# Reshaping a nanobody against a Deinococcus PqqD family protein

The target was a PqqD family protein from Deinococcus, possibly a single domain of it.

Target sequence: MTHPTEQQYTAIPSIVATDLEDELVLLDPATQQIFSLNASGRAVWLALPASETQLSQRLTEAFDVTAEQAREDVSGLLRRLTSAGLVRAG

Starting nanobody sequence: QVQLVETGGGLVQPGGSLKLSCAASGSLSSFVVIGWYRQAPGKQRELVATMLKTGTIISEDSVKGRFTISRDNAKNTVYLQMNSLKPEDTAVYYCNAIYSRNSIESYWGQGTQVTVSS

Structure prediction before any mutation:
């Protein structure tokens, strides 16, 4: 069985992150937009660059969540971060 | 659902002080980030100072030491104390709140004008 090449996601380098230990605040200096991440969102951001599978696995290892819940949370978060210009696919 | 109303703007001489207020129609305890932006004529809106729910403050370098953000949860009000005002601080000041986590959806007030005469 051939595992398809999974899309990797990367944090946009110019984004300023303020780490508050149990949450993370992201600032885009070009747009001055702020994005607030809870503990699991922080874990996702700090693990970039990574694929959805890698991020989901990290969440199941770090938090008390099912694999399905982790996958859904990661997918939704990456979509929002990408749409906000904070993360890119590739 | 959150409505934000700014007050306290006005005309002030260089070196003077003003205190801005942002009254929220909803509970401040429900926001994740709340703070102040400003927009001068012909410029992009820029971050001035914002407060995270934890009390941590993020502010622009140009206002550090001069502007202080604070809040009163009982009055659902956030304040911006502006000291040592300069002509370049002239702008419309907007309150902004982020109500949920893992989101950039936010609420804006209508703004209050601050004019620092030279």
């Amino acid at each position: 069985m051939t595992h398809p090449t999974e899309q990797q996601y990367t944090a946009i380098p110019s984004i300023v992150a303020t780490d508050l230990e149990d949450e993370l605040v992201l600032l885009d200096p070009a747009t001055q937009q702020i994005f607030s991440l809870n503990a699991s969102g922080r874990a996702v951001w700090l693990a970039l660059p990574a694929s959805e599978t890698q991020l989901s696995q990290r969440l199941t290892e770090a938090f008390d969540v099912t694999a399905e819940q982790a996958r859904e949370d990661v997918s939704g978060l990456l979509r929002r971060l990408t749409s906000a210009g904070l993360v890119r696919a590739g | 659902q959150v409505q934000l109303v700014e007050t306290g703007g006005g005309l002030v001489q260089p070196g003077g002080s003003l205190k801005l207020s942002c009254a929220a129609s909803g509970s401040l305890s429900s926001f994740v980030v709340i703070g102040w932006y400003r927009q001068a004529p012909g410029k992009q809106r820029e971050l001035v100072a914002t407060m995270l729910k934890t009390g941590t403050i993020i502010s622009e370098d140009s206002v550090k030491g001069r502007f202080t953000i604070s809040r009163d949860n009982a009055k659902n009000t956030v304040y911006l104390q502006m000291n040592s005002l300069k002509p370049e601080d002239t702008a419309v000041y907007y309150c902004n709140a982020i109500y949920s986590r893992n989101s950039i959806e936010s609420y804006w007030g209508q703004g209050t004008q601050v004019t620092v005469s030279s």

The target's site combined strand residues (Val25 and Gln32 through Leu37), loop residues (Leu20, Asp22, Glu23 and Asn38) and a helix bearing Leu77 and Arg80. The nanobody's framework met target Gln32, its CDR1 loop touched Ile34, CDR2 covered Leu20 and Val25, and CDR3 reached across the strand to the helix.

Numbering is sequential along each chain and follows no antibody scheme; every replacement was in the binder. All structures and outcomes here were computed, so they are plausible predictions that no experiment has checked.

## 1. Val32→Tyr, Leu52→Phe, Ile58→Ser and Ile98→Trp

Due to Val32→Tyr, Leu52→Phe, Ile58→Ser and Ile98→Trp, the predicted interaction was undermined relative to the start. Binder Leu52 and Ile58 had rested on target Val25, and binder Ile98 on target Ile34. The variant could not be placed reliably. Its new aromatic rings may have crowded the interface, but no replacement could be blamed individually.

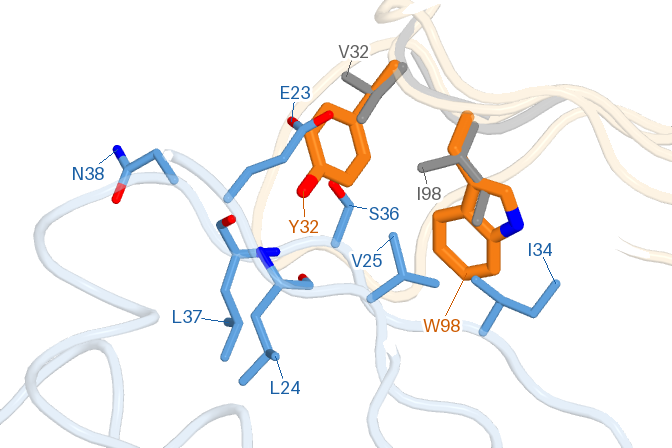
Ile98→Trp and Val32→Tyr are overlaid on the earlier pose near target Glu23, Ile34 and Ser36, with old side chains gray, new ones orange and target residues blue. Throughout, dashed lines are the polar contacts of just the one model drawn; only those that persist from model to model count as bonds in the text.

## 2. Val32→Leu

Next came Val32→Leu alone: predicted binding worsened. The valine had only grazed target Ser36, and the longer leucine left the binding geometry uncertain. So faint a contact did not explain the loss.

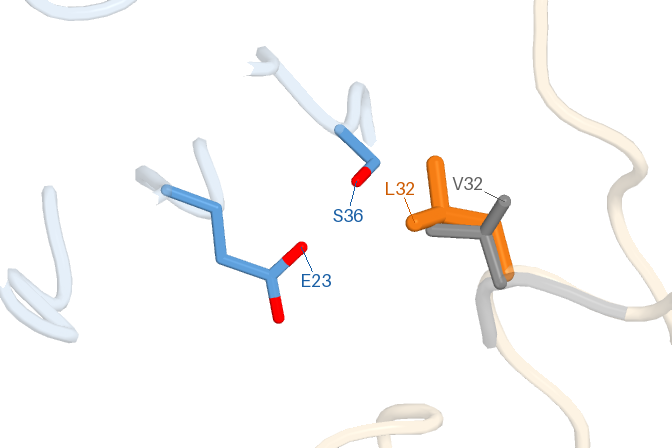
Val32→Leu is overlaid on the earlier pose beside target Glu23 and Ser36.

## 3. Leu52→Phe

The short prediction for Leu52→Phe: likely worse binding. Leucine had nestled against target Leu20 and Val25, whereas phenylalanine yielded no dependable arrangement. Both are hydrophobic, which suggested that shape also mattered at this patch.

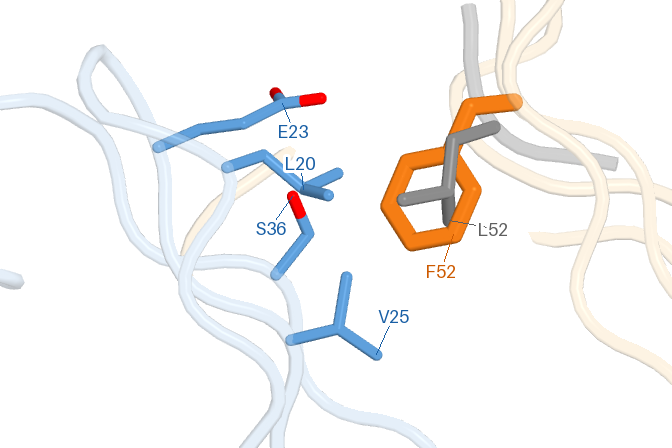
Leu52→Phe is shown with target Leu20, Glu23, Val25 and Ser36.

## 4. Ile98→Val and Asn102→Asp

In the model, the Ile98→Val and Asn102→Asp variant looked like a worse binder than the start, still the best design so far. Binder Ile98 had touched target Ile34, while binder Asn102 had hydrogen-bonded to target Ser36, Asn38 and Arg80. No trustworthy pose emerged. Aspartate lacks asparagine's side-chain hydrogen-bond donor, a possible cause that this pair could not isolate.

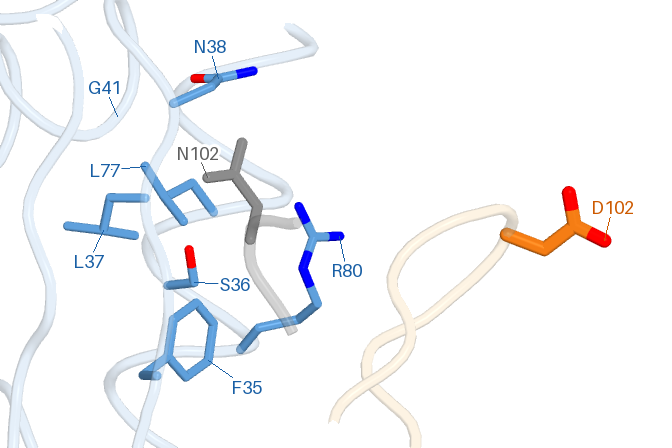
Asn102→Asp is overlaid on the earlier pose among target Ser36, Leu37, Asn38 and Arg80.

## 5. Arg101→Gly and Ser103→Leu

The modeled complex suggested that Arg101→Gly with Ser103→Leu greatly tightened binding compared with the start. Binder Arg101 gave up a salt bridge to target Glu23, but the glycine's backbone hydrogen-bonded to target Ser36, Leu37 and Asn38, and binder Ser100 now bonded to that glutamate. Where Ser103 had scarcely reached the target, leucine settled among target Phe35, Leu37, Arg80 and Leu81.

Glycine's flexibility may have let the loop hug the strand while leucine filled a hydrophobic pocket, though their shares were not separated. Both were carried forward.

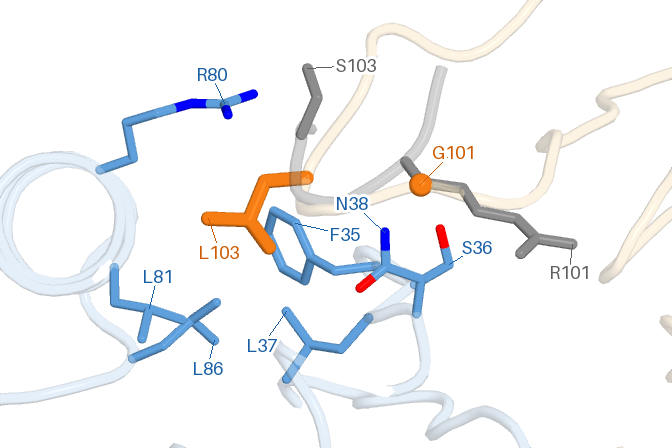
Ser103→Leu and Arg101→Gly are shown with target Phe35 through Asn38, Arg80 and Leu81.

## 6. Leu52→Ser

After Leu52→Ser, the nanobody was predicted to bind more loosely than design 5. There, leucine had covered target Thr18 and Val25; serine touched target Leu20 instead. The binder shifted, and its framework residues Tyr37 and Leu47 lost their hydrogen bonds to target Gln32. A small polar side chain apparently could not keep the nanobody seated.

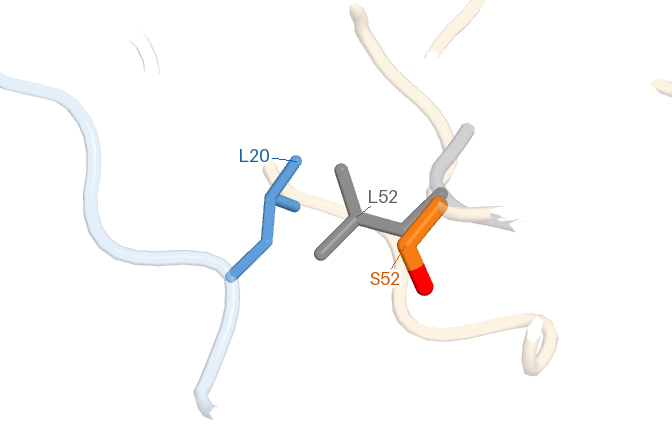
Leu52→Ser is shown beside target Leu20, with the old binder overlaid on the new pose.

## 7. Lys53→Ser and Gly101→Thr

Due to Lys53→Ser and Gly101→Thr, the computed interaction was severely undermined. Lysine had formed salt bridges with target Asp22 and Glu23, and glycine had bonded along target Ser36 through Asn38. The variant found no convincing placement. Losing the charge, adding a branched side chain close to the strand, or both could have been responsible.

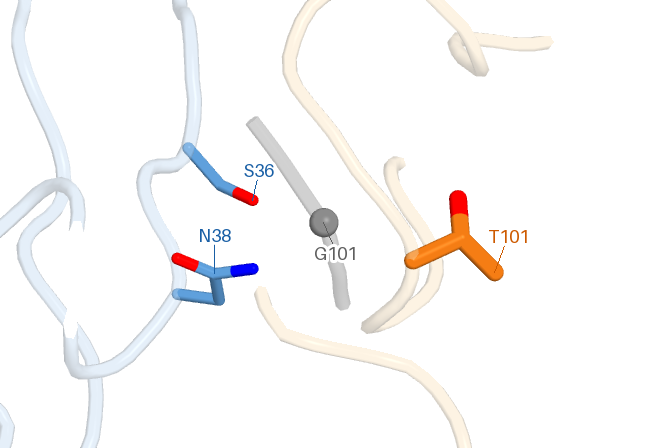
Gly101→Thr is shown with target Ser36 and Asn38.

## 8. Leu52→Arg

For Leu52→Arg, the consequence was much worse predicted binding. Leucine's contacts with target Thr18 and Val25 gave way to an unresolved pose. A long, charged side chain probably suited this largely nonpolar patch poorly, despite the acidic residues nearby.

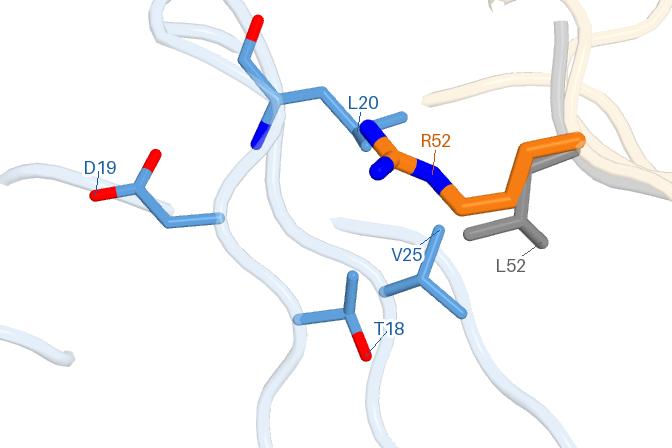
Leu52→Arg is overlaid on the earlier pose near target Thr18, Asp19, Leu20 and Val25.

## 9. Thr54→Asn

The model's verdict on Thr54→Asn: likely better binding than design 5. Threonine and asparagine both leaned on target Leu20, so the contacts offered no explanation. The replacement was kept, making this the best design so far.

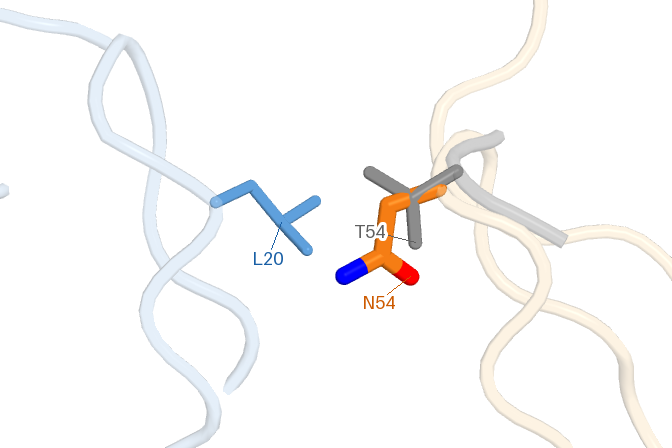
Thr54→Asn is shown beside target Leu20.

## 10. Asn102→Asp

The Asn102→Asp variant looked like a far worse binder than design 9 in the prediction. Asparagine had lain against target Leu37 and Leu77 and hydrogen-bonded to target Asn38. Aspartate exchanged these contacts for a salt bridge with target Arg80, while binder Tyr99 and Gly101 lost backbone bonds to the target strand. The new charge pair evidently did not repay the disrupted hydrogen-bond network.

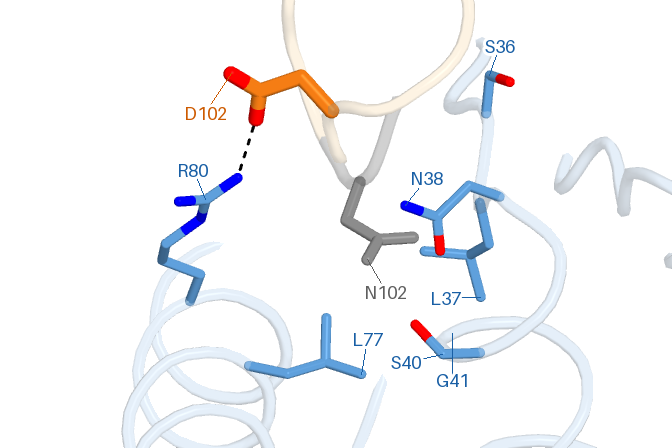
Asn102→Asp is shown among target Leu37, Asn38, Leu77 and Arg80.

## 11. Ser100→Pro and Asn102→Asp

Modeling suggested that Ser100→Pro with Asn102→Asp greatly loosened binding versus the best design so far. Proline, lacking a hydroxyl, lost serine's hydrogen bond to target Glu23. Aspartate merely brushed target Ser36, and binder Gly101 and Leu103 lost backbone bonds to the strand. Since aspartate alone had been very costly, proline's share remained unclear.

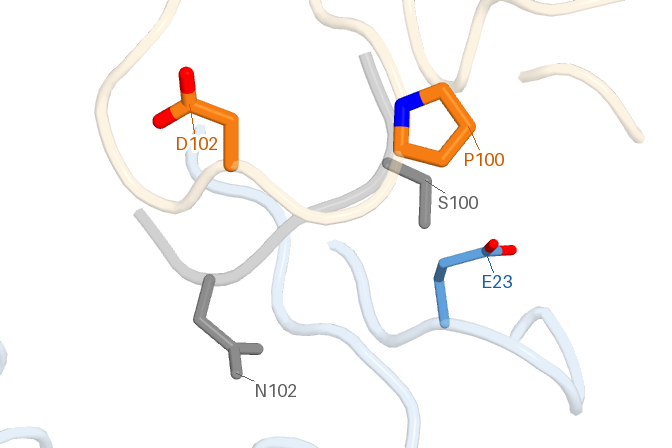
Asn102→Asp and Ser100→Pro are shown with target Glu23, with the old binder overlaid on the new pose.

## 12. Lys53→Arg and Asn102→Gly

After Lys53→Arg and Asn102→Gly, the nanobody was expected to bind more loosely. Arginine kept the salt bridge to target Asp22 but lost those lysine contacts that involved target Glu23 and Leu20. Glycine offered only a backbone bond to target Ser36, and neighboring binder Gly101 lost its bonds to target Leu37 and Asn38. Removing asparagine's amide may have unsettled the loop, although either replacement could have contributed.

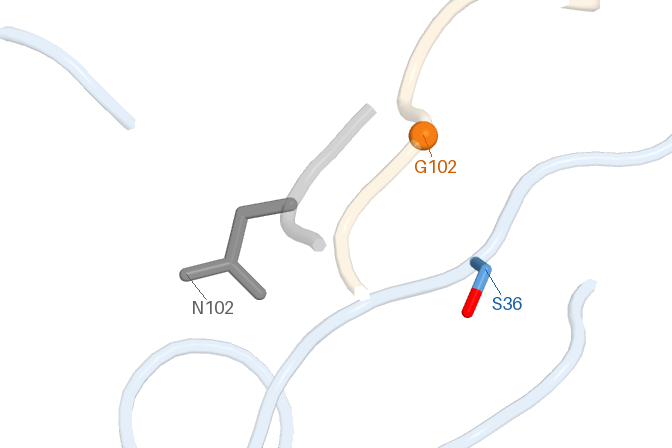
Asn102→Gly is shown beside target Ser36, with the old binder overlaid on the new pose.

## 13. Ile98→Met and Ser100→Asn

Due to Ile98→Met and Ser100→Asn, the modeled interaction was weakened. Methionine lay against target Phe35 and Ser36 instead of Ile34. Asparagine touched target Glu23 and Asn38 without reproducing serine's hydrogen bond, and binder Tyr37 lost its bond to target Gln32. These longer side chains may have gained surface contact at the expense of well-aligned polar bonds.

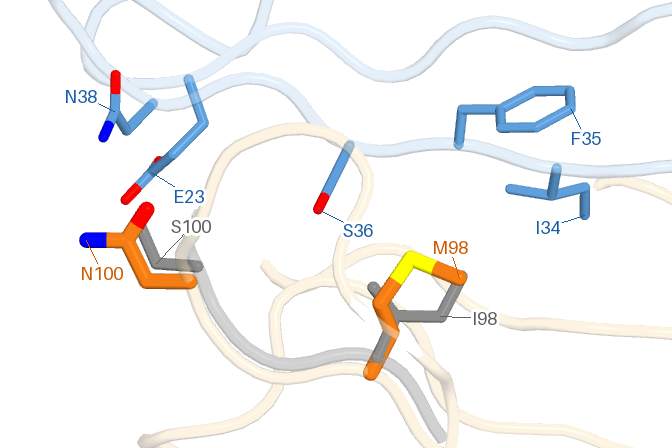
Ile98→Met and Ser100→Asn are shown with target Glu23, Ile34, Phe35, Ser36 and Asn38.

## 14. Ile98→His

Here the replacement was Ile98→His: predicted binding worsened. Histidine retained contact with target Ile34, reached Phe35 and hydrogen-bonded to Ser36. However, binder Tyr99 and Gly101 lost their own bonds to that serine, and binder Tyr37 let go of target Gln32. The ring seemed to displace more useful interactions than it supplied.

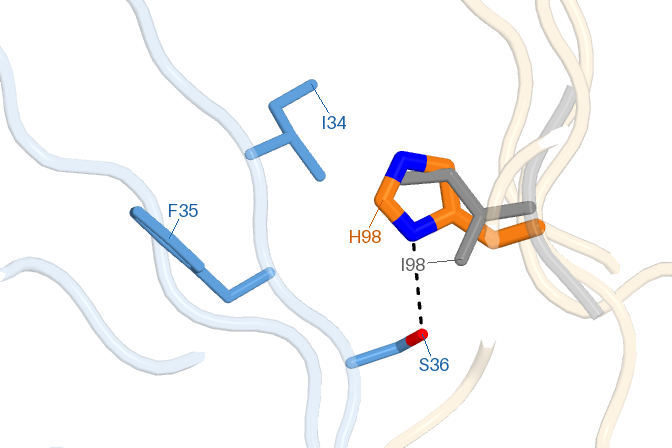
Ile98→His is shown with target Ile34, Phe35 and Ser36.

## 15. Ile98→Val, Tyr99→Pro, Leu103→Glu and Ile104→Leu

The short prediction for Ile98→Val, Tyr99→Pro, Leu103→Glu and Ile104→Leu: likely better binding than design 9. Position 103 traded its hydrophobic contacts for a salt bridge with target Arg80. Position 104, previously without a stable contact, took over the packing against target Phe35, Arg80 and Leu81. Valine met target Phe35 and Ser36 rather than Ile34, and proline preserved the backbone bond to target Ser36.

Binder Gly101 lost its backbone bonds, while binder Asn102 gained a hydrogen bond to target Ser40. The loop may have benefited from adding a charge pair while keeping the pocket filled, but no single replacement could take the credit. All four were carried forward.

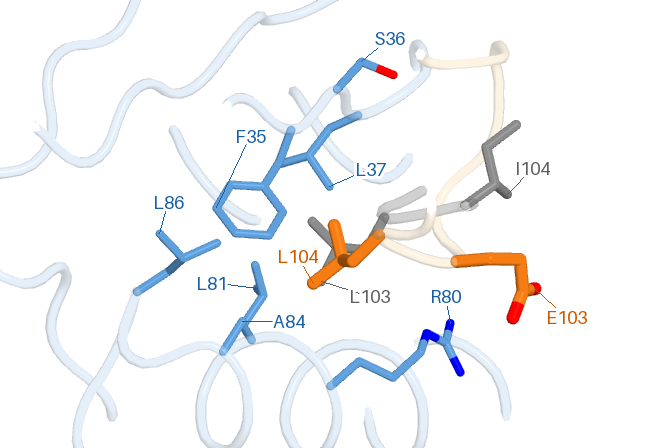
Leu103→Glu and Ile104→Leu are shown with target Phe35, Leu37, Arg80 and Leu81.

## 16. Val32→Tyr, Leu52→Lys, Val98→Thr and Ser100→Ile

The variant with Val32→Tyr, Leu52→Lys, Val98→Thr and Ser100→Ile looked, as modeled, like a far worse binder than design 15. Tyrosine lost valine's contacts with target Glu23 and Ser36. Lysine left target Thr18 and Val25 for Leu20 and a salt bridge with Glu21. Threonine moved onto target Ile34, and isoleucine could not keep serine's hydrogen bond to target Glu23. The binder shifted and lost its framework bonds to target Gln32, which probably contributed to the decline.

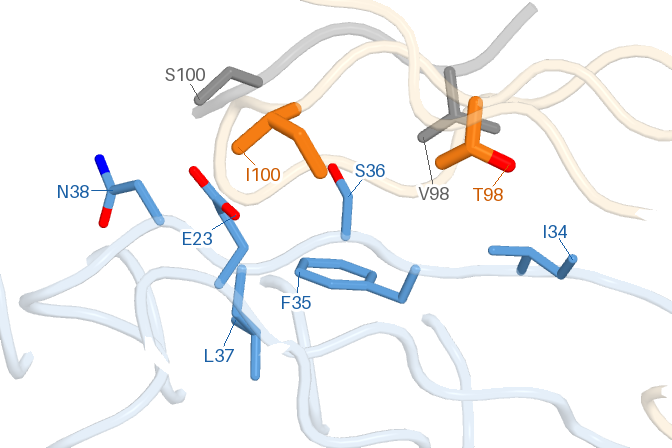
Ser100→Ile and Val98→Thr are shown with target Glu23 and Ile34 through Asn38.

## What the target wants from a binder

Design 15 was the best overall, with far better predicted binding than the start. It carried Thr54→Asn, Ile98→Val, Tyr99→Pro, Arg101→Gly, Ser103→Glu and Ile104→Leu.

Final nanobody sequence: QVQLVETGGGLVQPGGSLKLSCAASGSLSSFVVIGWYRQAPGKQRELVATMLKNGTIISEDSVKGRFTISRDNAKNTVYLQMNSLKPEDTAVYYCNAVPSGNELESYWGQGTQVTVSS

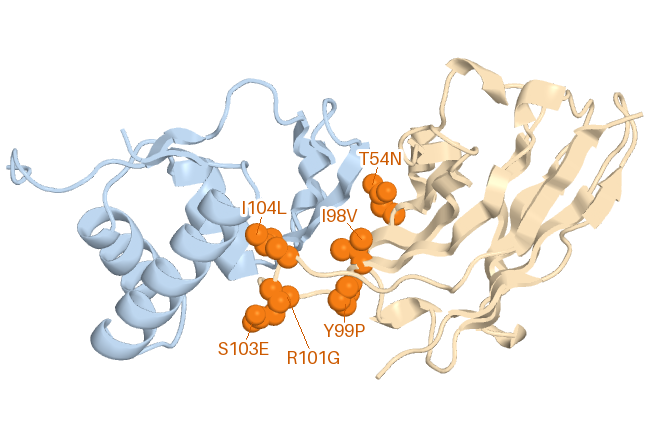
The whole final complex shows the target in pale blue, the binder in pale orange and side chains that differ from the start as orange spheres.

In CDR3, the predictions favored a leucine against target Phe35, Arg80 and Leu81, supplied from binder position 103 or 104. With leucine at 104, glutamate at 103 could pair with target Arg80. They also favored asparagine's neutral amide at binder 102, facing target Asn38. Glycine at 101, proline at 99 and a serine at 100 bonding to target Glu23 were supported only by combined replacements. Position 98 accommodated branched aliphatic side chains, isoleucine or valine.

Elsewhere, the predictions favored binder Leu52 against target Val25, Asn54 against target Leu20, a small valine at 32 and, less certainly, Lys53 beside target Asp22 and Glu23. They disfavored aromatic, small polar or charged residues at binder 52, histidine at 98 and aspartate at 102. Designs that broke the bonds from binder Tyr37 or Leu47 to target Gln32 consistently fared worse in the model, even when they gained contacts elsewhere.